# Mutating a nanobody against human Neuferricin

The target is the cytochrome b5 heme-binding domain of human Neuferricin: FRLFIPEELSRYRGGPGDPGLYLALLGRVYDVSSGRRHYEPGSHYSGFAGRDASRAFVTGDCSEAGLVDDVSDLSAAEMLTLHNWLSFYEKNYVCVGRVT

The starting nanobody, numbered sequentially along its chain, is: QVQLQESGGGLVQPGGSLRLSCAASGFTISDYVTSWVRQAPGEGREWVSYISRGGGSTYYADSVKGRFTIARDNVKNTLYLLMDSLKSDDTAVYYCARSLTGIPLLEYGYGFDVWGQGTQVTVSS

The predicted pose of the binder on its target:
């Protein structure tokens, strides 16, 4: 279990020479190597790799502006959606740390 | 009642074009991420395209990129798939679907709660 600053987490994008393939959701860091086809460079969700893009899990906006962790304006129902995603990641991937 | 209804399928020659429509009722289509998914006979479902809630992001499968365009008309509450340069491999039943959870993950079976009945597209010479 590790604590990641955002700069350190950004190295885990699954590219050549990268130390791994991670993403964060609501501050929890998951090793998504078993789902590599979704998150590796060139794949459709590659923008989630190496960052906390919690907002995009709800909106579907995978532009740079949308791949952010700011969930402060989300409704209670939207926050429930994020917690459902968190349960999905806890079931399917290993939590390796948190973002600080 | 929440429903999605596809239309606009048909028989076309290779290189032809079609526009599929998906009329939403019982909910506002722009409040959801919405997708096109296709299924060829005897095969699994393939995720073709989606459009984000705000419309600022779209996704296309590599097999259709550059040929298909997803669009949404919020006034008509309707999702479209504009298909150009059709190939025999595009022959399938095309479904529109609403995502329960934002981004769709088709092969995990997660994210879709409302499906249309489908419209057949057949591309043959």
């Amino acid at each position: 279990f590790r604590l990641f600053i955002p700069e350190e987490l950004s190295r885990y994008r699954g590219g050549p020479g990268d130390p791994g393939l991670y993403l964060a959701l609501l501050g929890r860091v998951y090793d998504v190597s078993s789902g590599r086809r979704h998150y590796e460079p060139g794949s459709h969700y590659s923008g989630f790799a190496g960052r906390d893009a919690s907002r995009a899990f709800v909106t579907g906006d995978c532009s740079e502006a949308g791949l952010v962790d700011d969930v402060s304006d989300l409704s209670a129902a939207e926050m429930l959606t994020l917690h459902n995603w968190l349960s999905f990641y806890e079931k399917n991937y290993v939590c390796v740390g948190r973002v600080t | 009642q929440v429903q999605l209804q596809e239309s606009g399928g048909g028989l076309v020659q290779p290189g032809g074009s079609l526009r599929l429509s998906c009329a939403a009722s019982g909910f506002t289509i722009s409040d959801y991420v919405t997708s096109w998914v296709r299924q060829a006979p005897g095969e699994g479902r393939e995720w073709v395209s989606y459009i984000s809630r705000g419309g600022g992001s779209t996704y296309y499968a590599d097999s259709v990129k550059g040929r298909f365009t997803i669009a949404r008309d919020n006034v008509k509450n309707t999702l479209y798939l504009l298909m150009d340069s059709l190939k025999s491999d595009d022959t399938a039943v095309y479904y529109c679907a609403r995502s329960l959870t934002g981004i769709p993950l088709l092969e995990y079976g997660y994210g879709f709660d409302v499906w249309g009945q489908g419209t057949q597209v057949t591309v043959s010479s």

All structures and effects on binding described here are computed rather than measured.

## S52R

This mutation is predicted to be deleterious. In the parent sequence, the best design so far, S52 of the binder's CDR2 loop rests against target G60. With arginine, no reliable binding mode emerges, perhaps because so long a side chain has no room beside the target backbone.

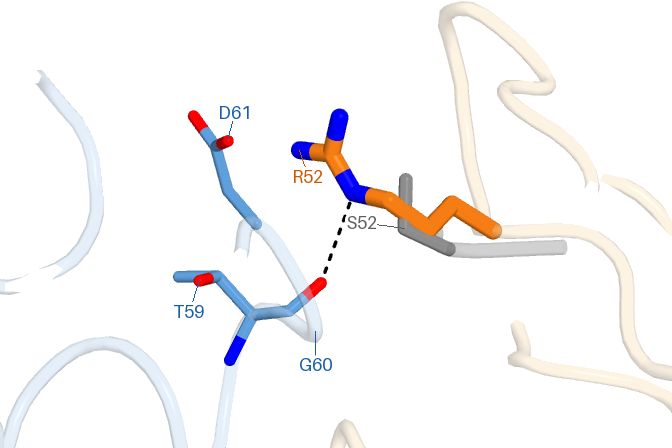
S52R near target T59, G60 and D61, with the old side chain in gray, the new one in orange and target residues in blue. The close-ups each come from a single predicted structure, whose polar contacts are dashed; the text goes by what most predictions agree on, which may be fewer bonds.

## I103L

The variant is probably a poorer predicted binder, so isoleucine stays. Binder I103, in CDR3, nestles among target Y45, F48, F57 and W85 and forms a backbone hydrogen bond with F57. The leucine variant cannot be placed with confidence. Both residues are hydrophobic and equal in size, so this aromatic pocket may care where the side chain branches.

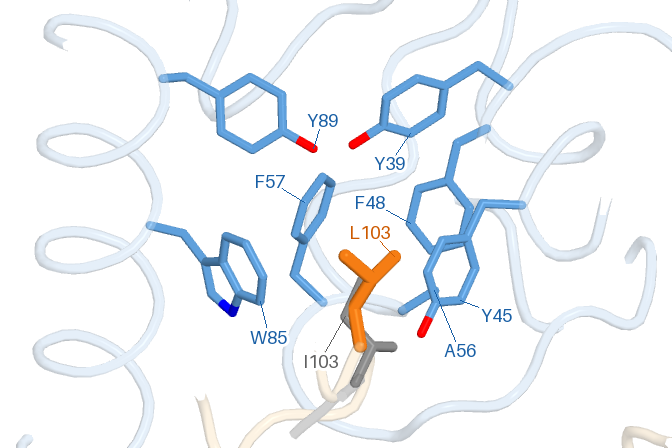
I103L among target Y45, F48, F57 and W85.

## L106S

Predicted affinity increases, and L106S enters the parent sequence. This CDR3 leucine has no consistent target partner, and serine only grazes target R37. Nearby, binder E107 gains contact with target F88, and binder Y108 with target W85, although binder Y108 and Y110 lose hydrogen bonds. Replacing an idle hydrophobic group with a small polar one may help the loop settle.

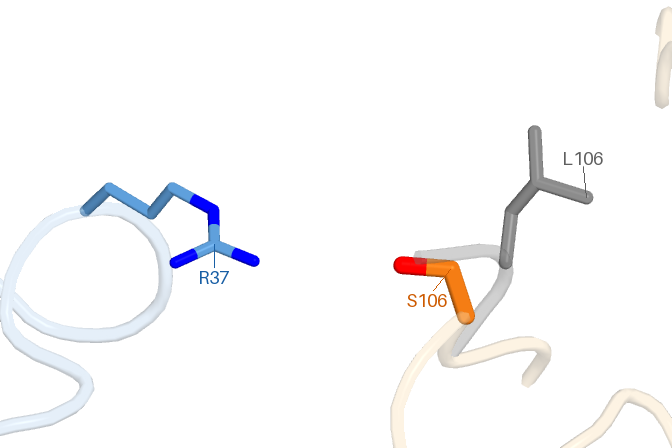
L106S beside target R37.

## P104I

The change is predicted to be neutral and is not kept. Proline and isoleucine at this CDR3 position both hydrogen-bond to target Y45 through the binder backbone, which suggests that the side chain matters little.

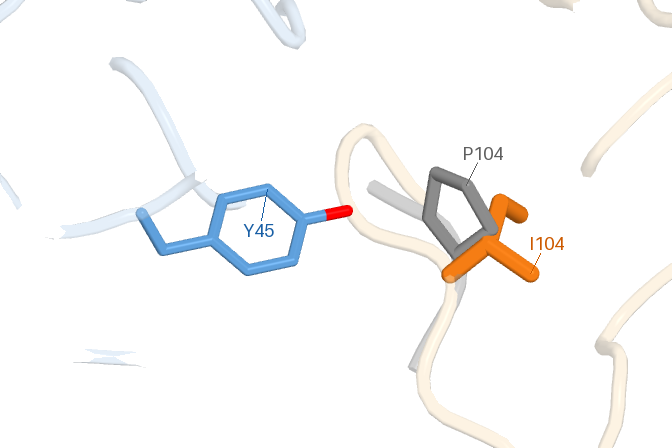
P104I beside target Y45.

## T101S

Here predicted affinity decreases. Binder T101, in CDR3, uses its backbone to hydrogen-bond to target W85. Serine touches that ring but lacks the bond, and binder I103 loses its own contact with it. Threonine's extra methyl group may help position the loop in this parent sequence.

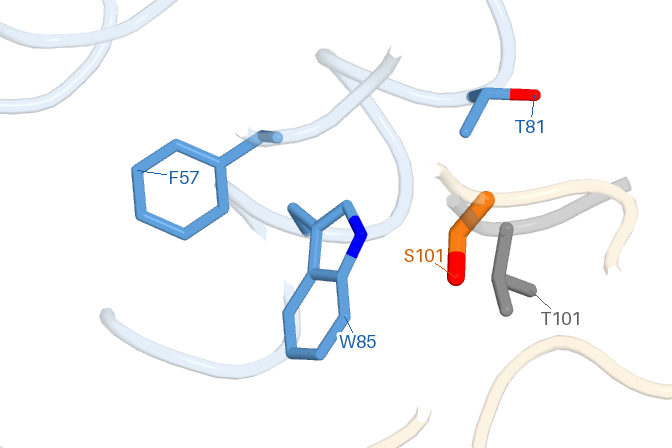
T101S with target F57, T81 and W85.

## P104F

Phenylalanine is predicted to be tolerated, with no gain, so the parent sequence stands. Contacts shift elsewhere, but the binder's backbone hydrogen bond to target Y45 survives even with a bulky ring at this position.

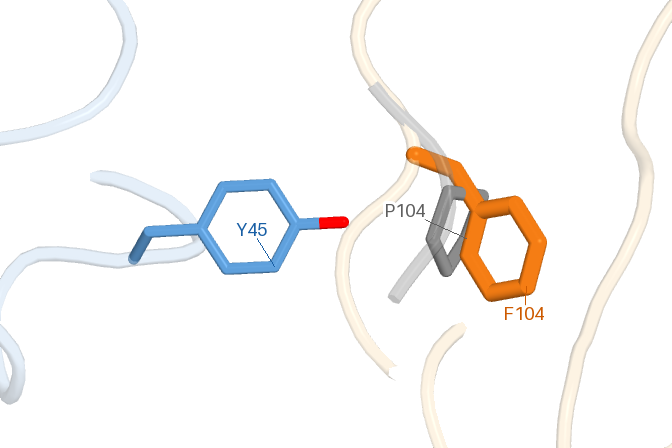
P104F next to target Y45.

## R53S

This CDR2 mutation is predicted to be damaging. Binder R53 lies against target T59 and forms a salt bridge with target E78. Serine hydrogen-bonds to the T59 backbone but cannot replace the charge pair. The salt bridge seems to outweigh any repulsion between the arginine and nearby target R55.

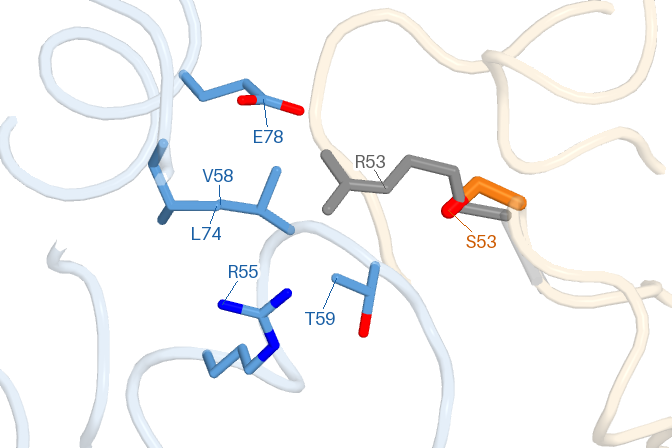
R53S with target R55, T59 and E78.

## T101S+P104I+Y110G+G111D

Together, these CDR3 mutations are predicted to be neutral, and none is carried forward. Binder S101 touches and hydrogen-bonds to target W85, while I104 keeps the backbone bond to target Y45. Binder position 110 has no lasting contact before or after, and D111 only brushes target T81 and N84.

Backbone pairing with target F57 passes from binder I103 to G102, which also pairs with target V58. This rearrangement may be why the cost of T101S alone does not show here.

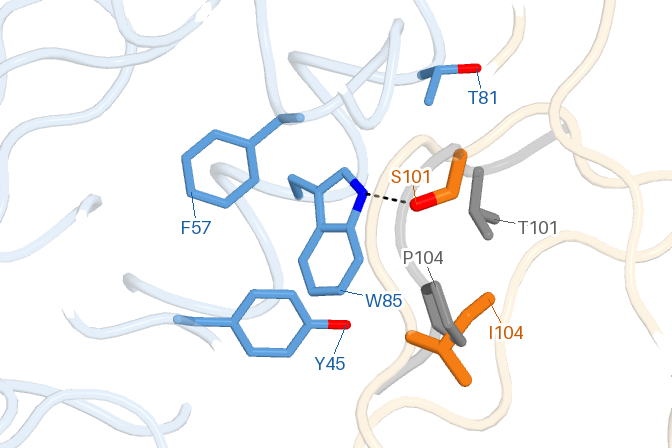
T101S and P104I with target Y45, F57, T81 and W85.

## L100S

Serine at this CDR3 position makes a poorer predicted binder. Both residues only skim target T81, so direct contacts explain little. The effect may be indirect: binder T101 loses its hydrogen bond to target W85, and binder I103 loses contact with target F48.

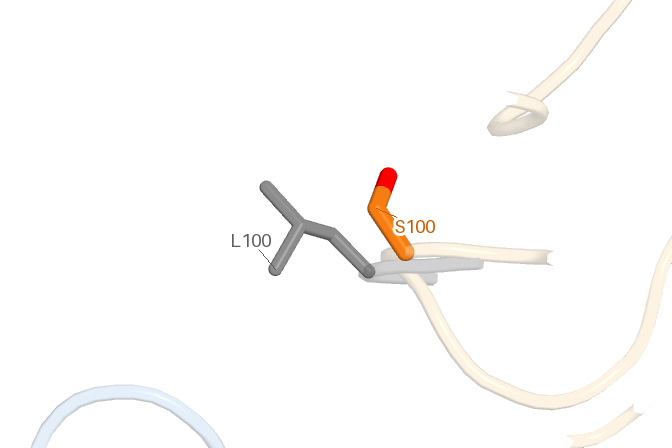
A close-up of L100S on the binder.

## P104L

Predicted affinity is essentially unchanged, and proline stays. Like isoleucine and phenylalanine, leucine preserves the binder's backbone hydrogen bond to target Y45, again suggesting that the main chain does the work.

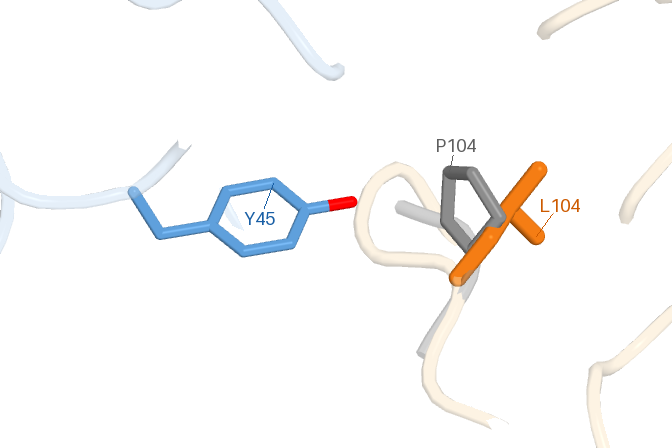
P104L alongside target Y45.

## Y50S+Y59H+P104L+L105W

The combination is predicted to be deleterious. In CDR2, binder Y50 touches and hydrogen-bonds to target G60, whereas serine finds no stable partner. Y59H trades contact with target H44 for contact with target C62 and a bond to the G60 backbone.

In CDR3, L104 retains the bond to target Y45. L105W gains a hydrogen bond to target H38 and contact with Y39, but leaves target W85 and F88. That lost aromatic packing may matter, though no single mutation can be blamed.

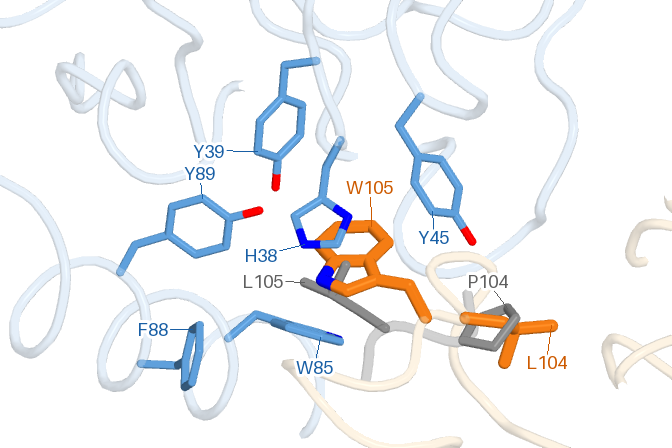
L105W and P104L with target H38, Y39, Y45, W85 and F88.

## L100Q+I103M+S106E+Y108I

Predicted affinity decreases sharply, and the modelled complex is too uncertain to read. Binder L100 and S106 make only glancing contacts in the parent sequence, but I103 fills the aromatic pocket and Y108 leans on target W85 and F88. Disturbing both packing residues is a plausible cause, although the mutations cannot be separated.

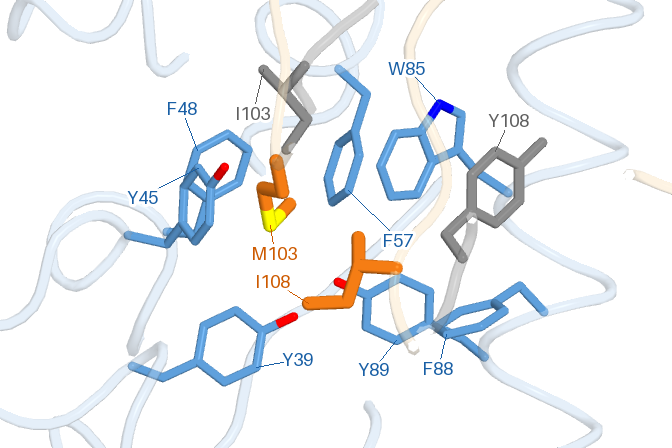
I103M and Y108I among target Y45, F48, F57, W85 and F88.

## V33L+T101S+P104I+G111D

This set is predicted to be beneficial and becomes part of the parent sequence. In CDR1, V33L gives up a contact with target T59. Binder S101 touches and hydrogen-bonds to target W85, I104 keeps its backbone bond to target Y45, and position 111 still has no regular partner. Elsewhere, binder G102 pairs with the target F57 backbone, and binder Y50 moves its hydrogen bond from target G60 to Y45.

The similar, neutral combination lacked V33L and included Y110G, so either difference could matter. The contacts do not reveal which.

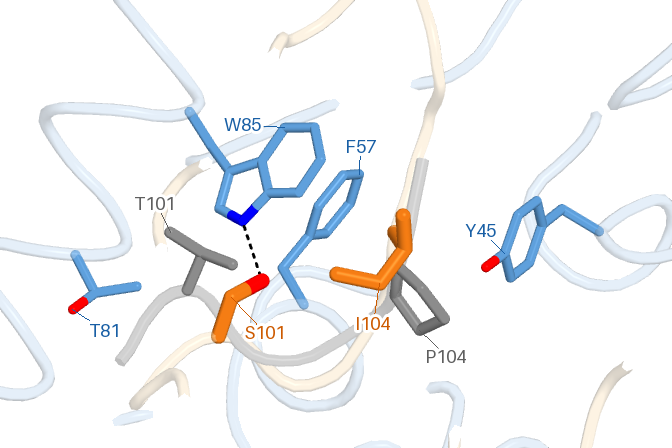
T101S and P104I near target Y45, F57, T81 and W85.

## L100T+S101L+I104P+Y108F

The variant is a far poorer predicted binder, and the nanobody shifts on the target. L100T loses contact with target A77. S101L abandons target W85 for A77, E78 and T81, while Y108F lets go of target N84, W85 and F88. The restored proline keeps the backbone bond to target Y45.

Binder G102 also loses its pairing with target F57 and V58. Leucine at 101 may be too bulky for the original fit, but the other mutations could contribute too.

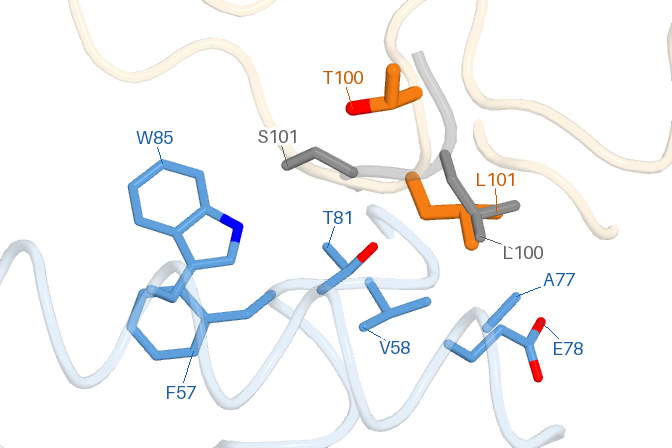
S101L and L100T with target A77, E78, T81 and W85.

## L100Y

Tyrosine is predicted to be damaging. It touches target A77 just as leucine does, but neighboring binder S101 no longer lies against target W85. Since serine also fared poorly at position 100, a medium-sized aliphatic residue may support the loop best.

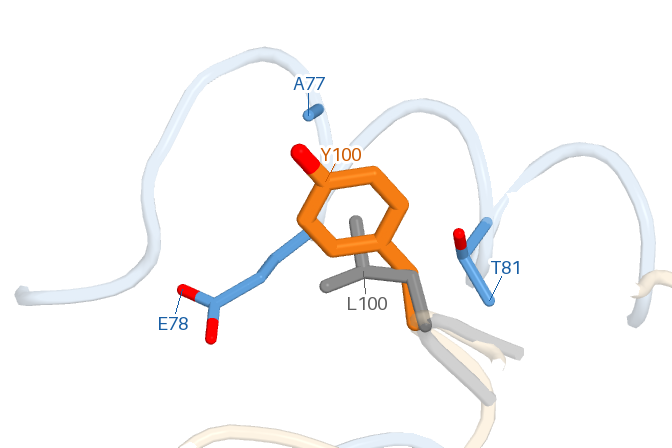
L100Y near target A77, E78 and T81.

## R53N+S57Q+I103W+E107M

These mutations are predicted to be strongly deleterious, leaving no trustworthy binding mode. They remove the charges behind the salt bridges from binder R53 to target E78 and from binder E107 to target R37. They also put a much larger residue at pocket-filling position 103 and lengthen binder S57, which only grazes target G60. Lost charge pairing and crowding are both plausible causes.

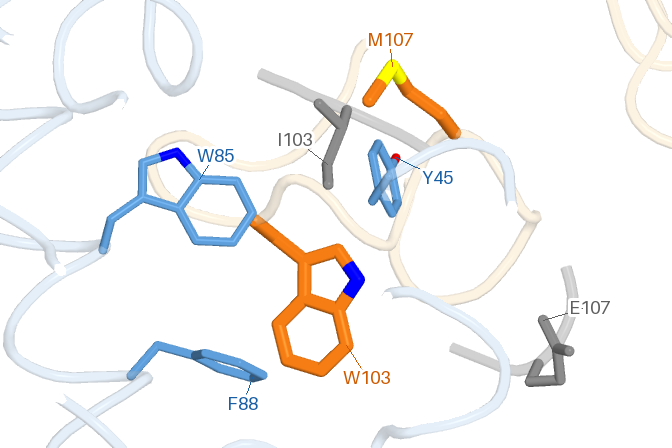
I103W and E107M with target Y45, W85 and F88, the old binder overlaid on the new pose.

## S57N

Asparagine is predicted to be advantageous and is kept. Where this CDR2 serine hardly reaches target G60, asparagine hydrogen-bonds to its backbone and to target H44. The amide, which can both donate and accept hydrogen bonds, appears long enough to bridge them. Binder S52 and R53 also regain contact with target G60 and V58, respectively.

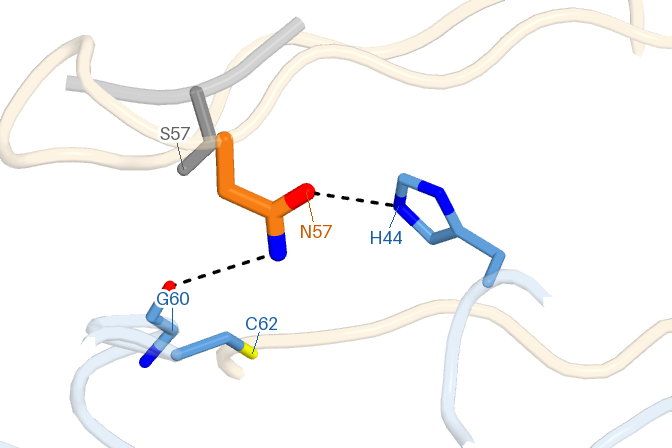
S57N with target H44, G60 and C62.

## The final design

The best design carries V33L+S57N+T101S+P104I+L106S+G111D. It is a far better predicted binder than the starting nanobody, and its interface is modelled with confidence.

Its sequence is: QVQLQESGGGLVQPGGSLRLSCAASGFTISDYLTSWVRQAPGEGREWVSYISRGGGNTYYADSVKGRFTIARDNVKNTLYLLMDSLKSDDTAVYYCARSLSGIILSEYGYDFDVWGQGTQVTVSS

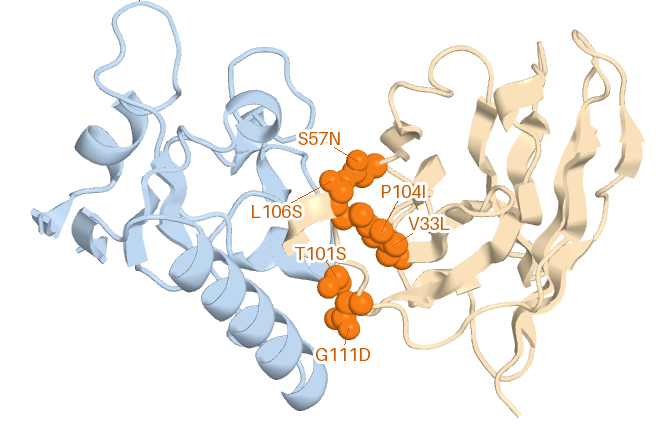
The final complex, with the target in pale blue, the binder in pale orange and side chains that differ from the start as orange spheres.

## What Neuferricin wants from a binder

The predictions favor a CDR3 that covers the target's aromatic patch with well-fitted hydrophobic side chains. Binder I103 sits among target Y45, F48, F57 and W85, with binder L105 and Y108 extending the packing to target H38 and F88. Small residues at binder 101 and 102 accompany hydrogen bonds to target W85 and the backbone of target F57 and V58, although serine at 101 is favored only alongside other mutations. Binder position 100 prefers leucine, 106 prefers serine to leucine, and 104 accepts varied hydrophobic residues.

Around this core, the predictions favor complementary polar groups: a positive binder R53 for target E78, a negative binder E107 for target R37, and an amide at binder 57 for target H44 and G60. They argue against a bulky arginine at binder 52, removing the charge at 53, combinations that pull CDR3 away from target W85 and F88, and probably even a modest change of shape at 103.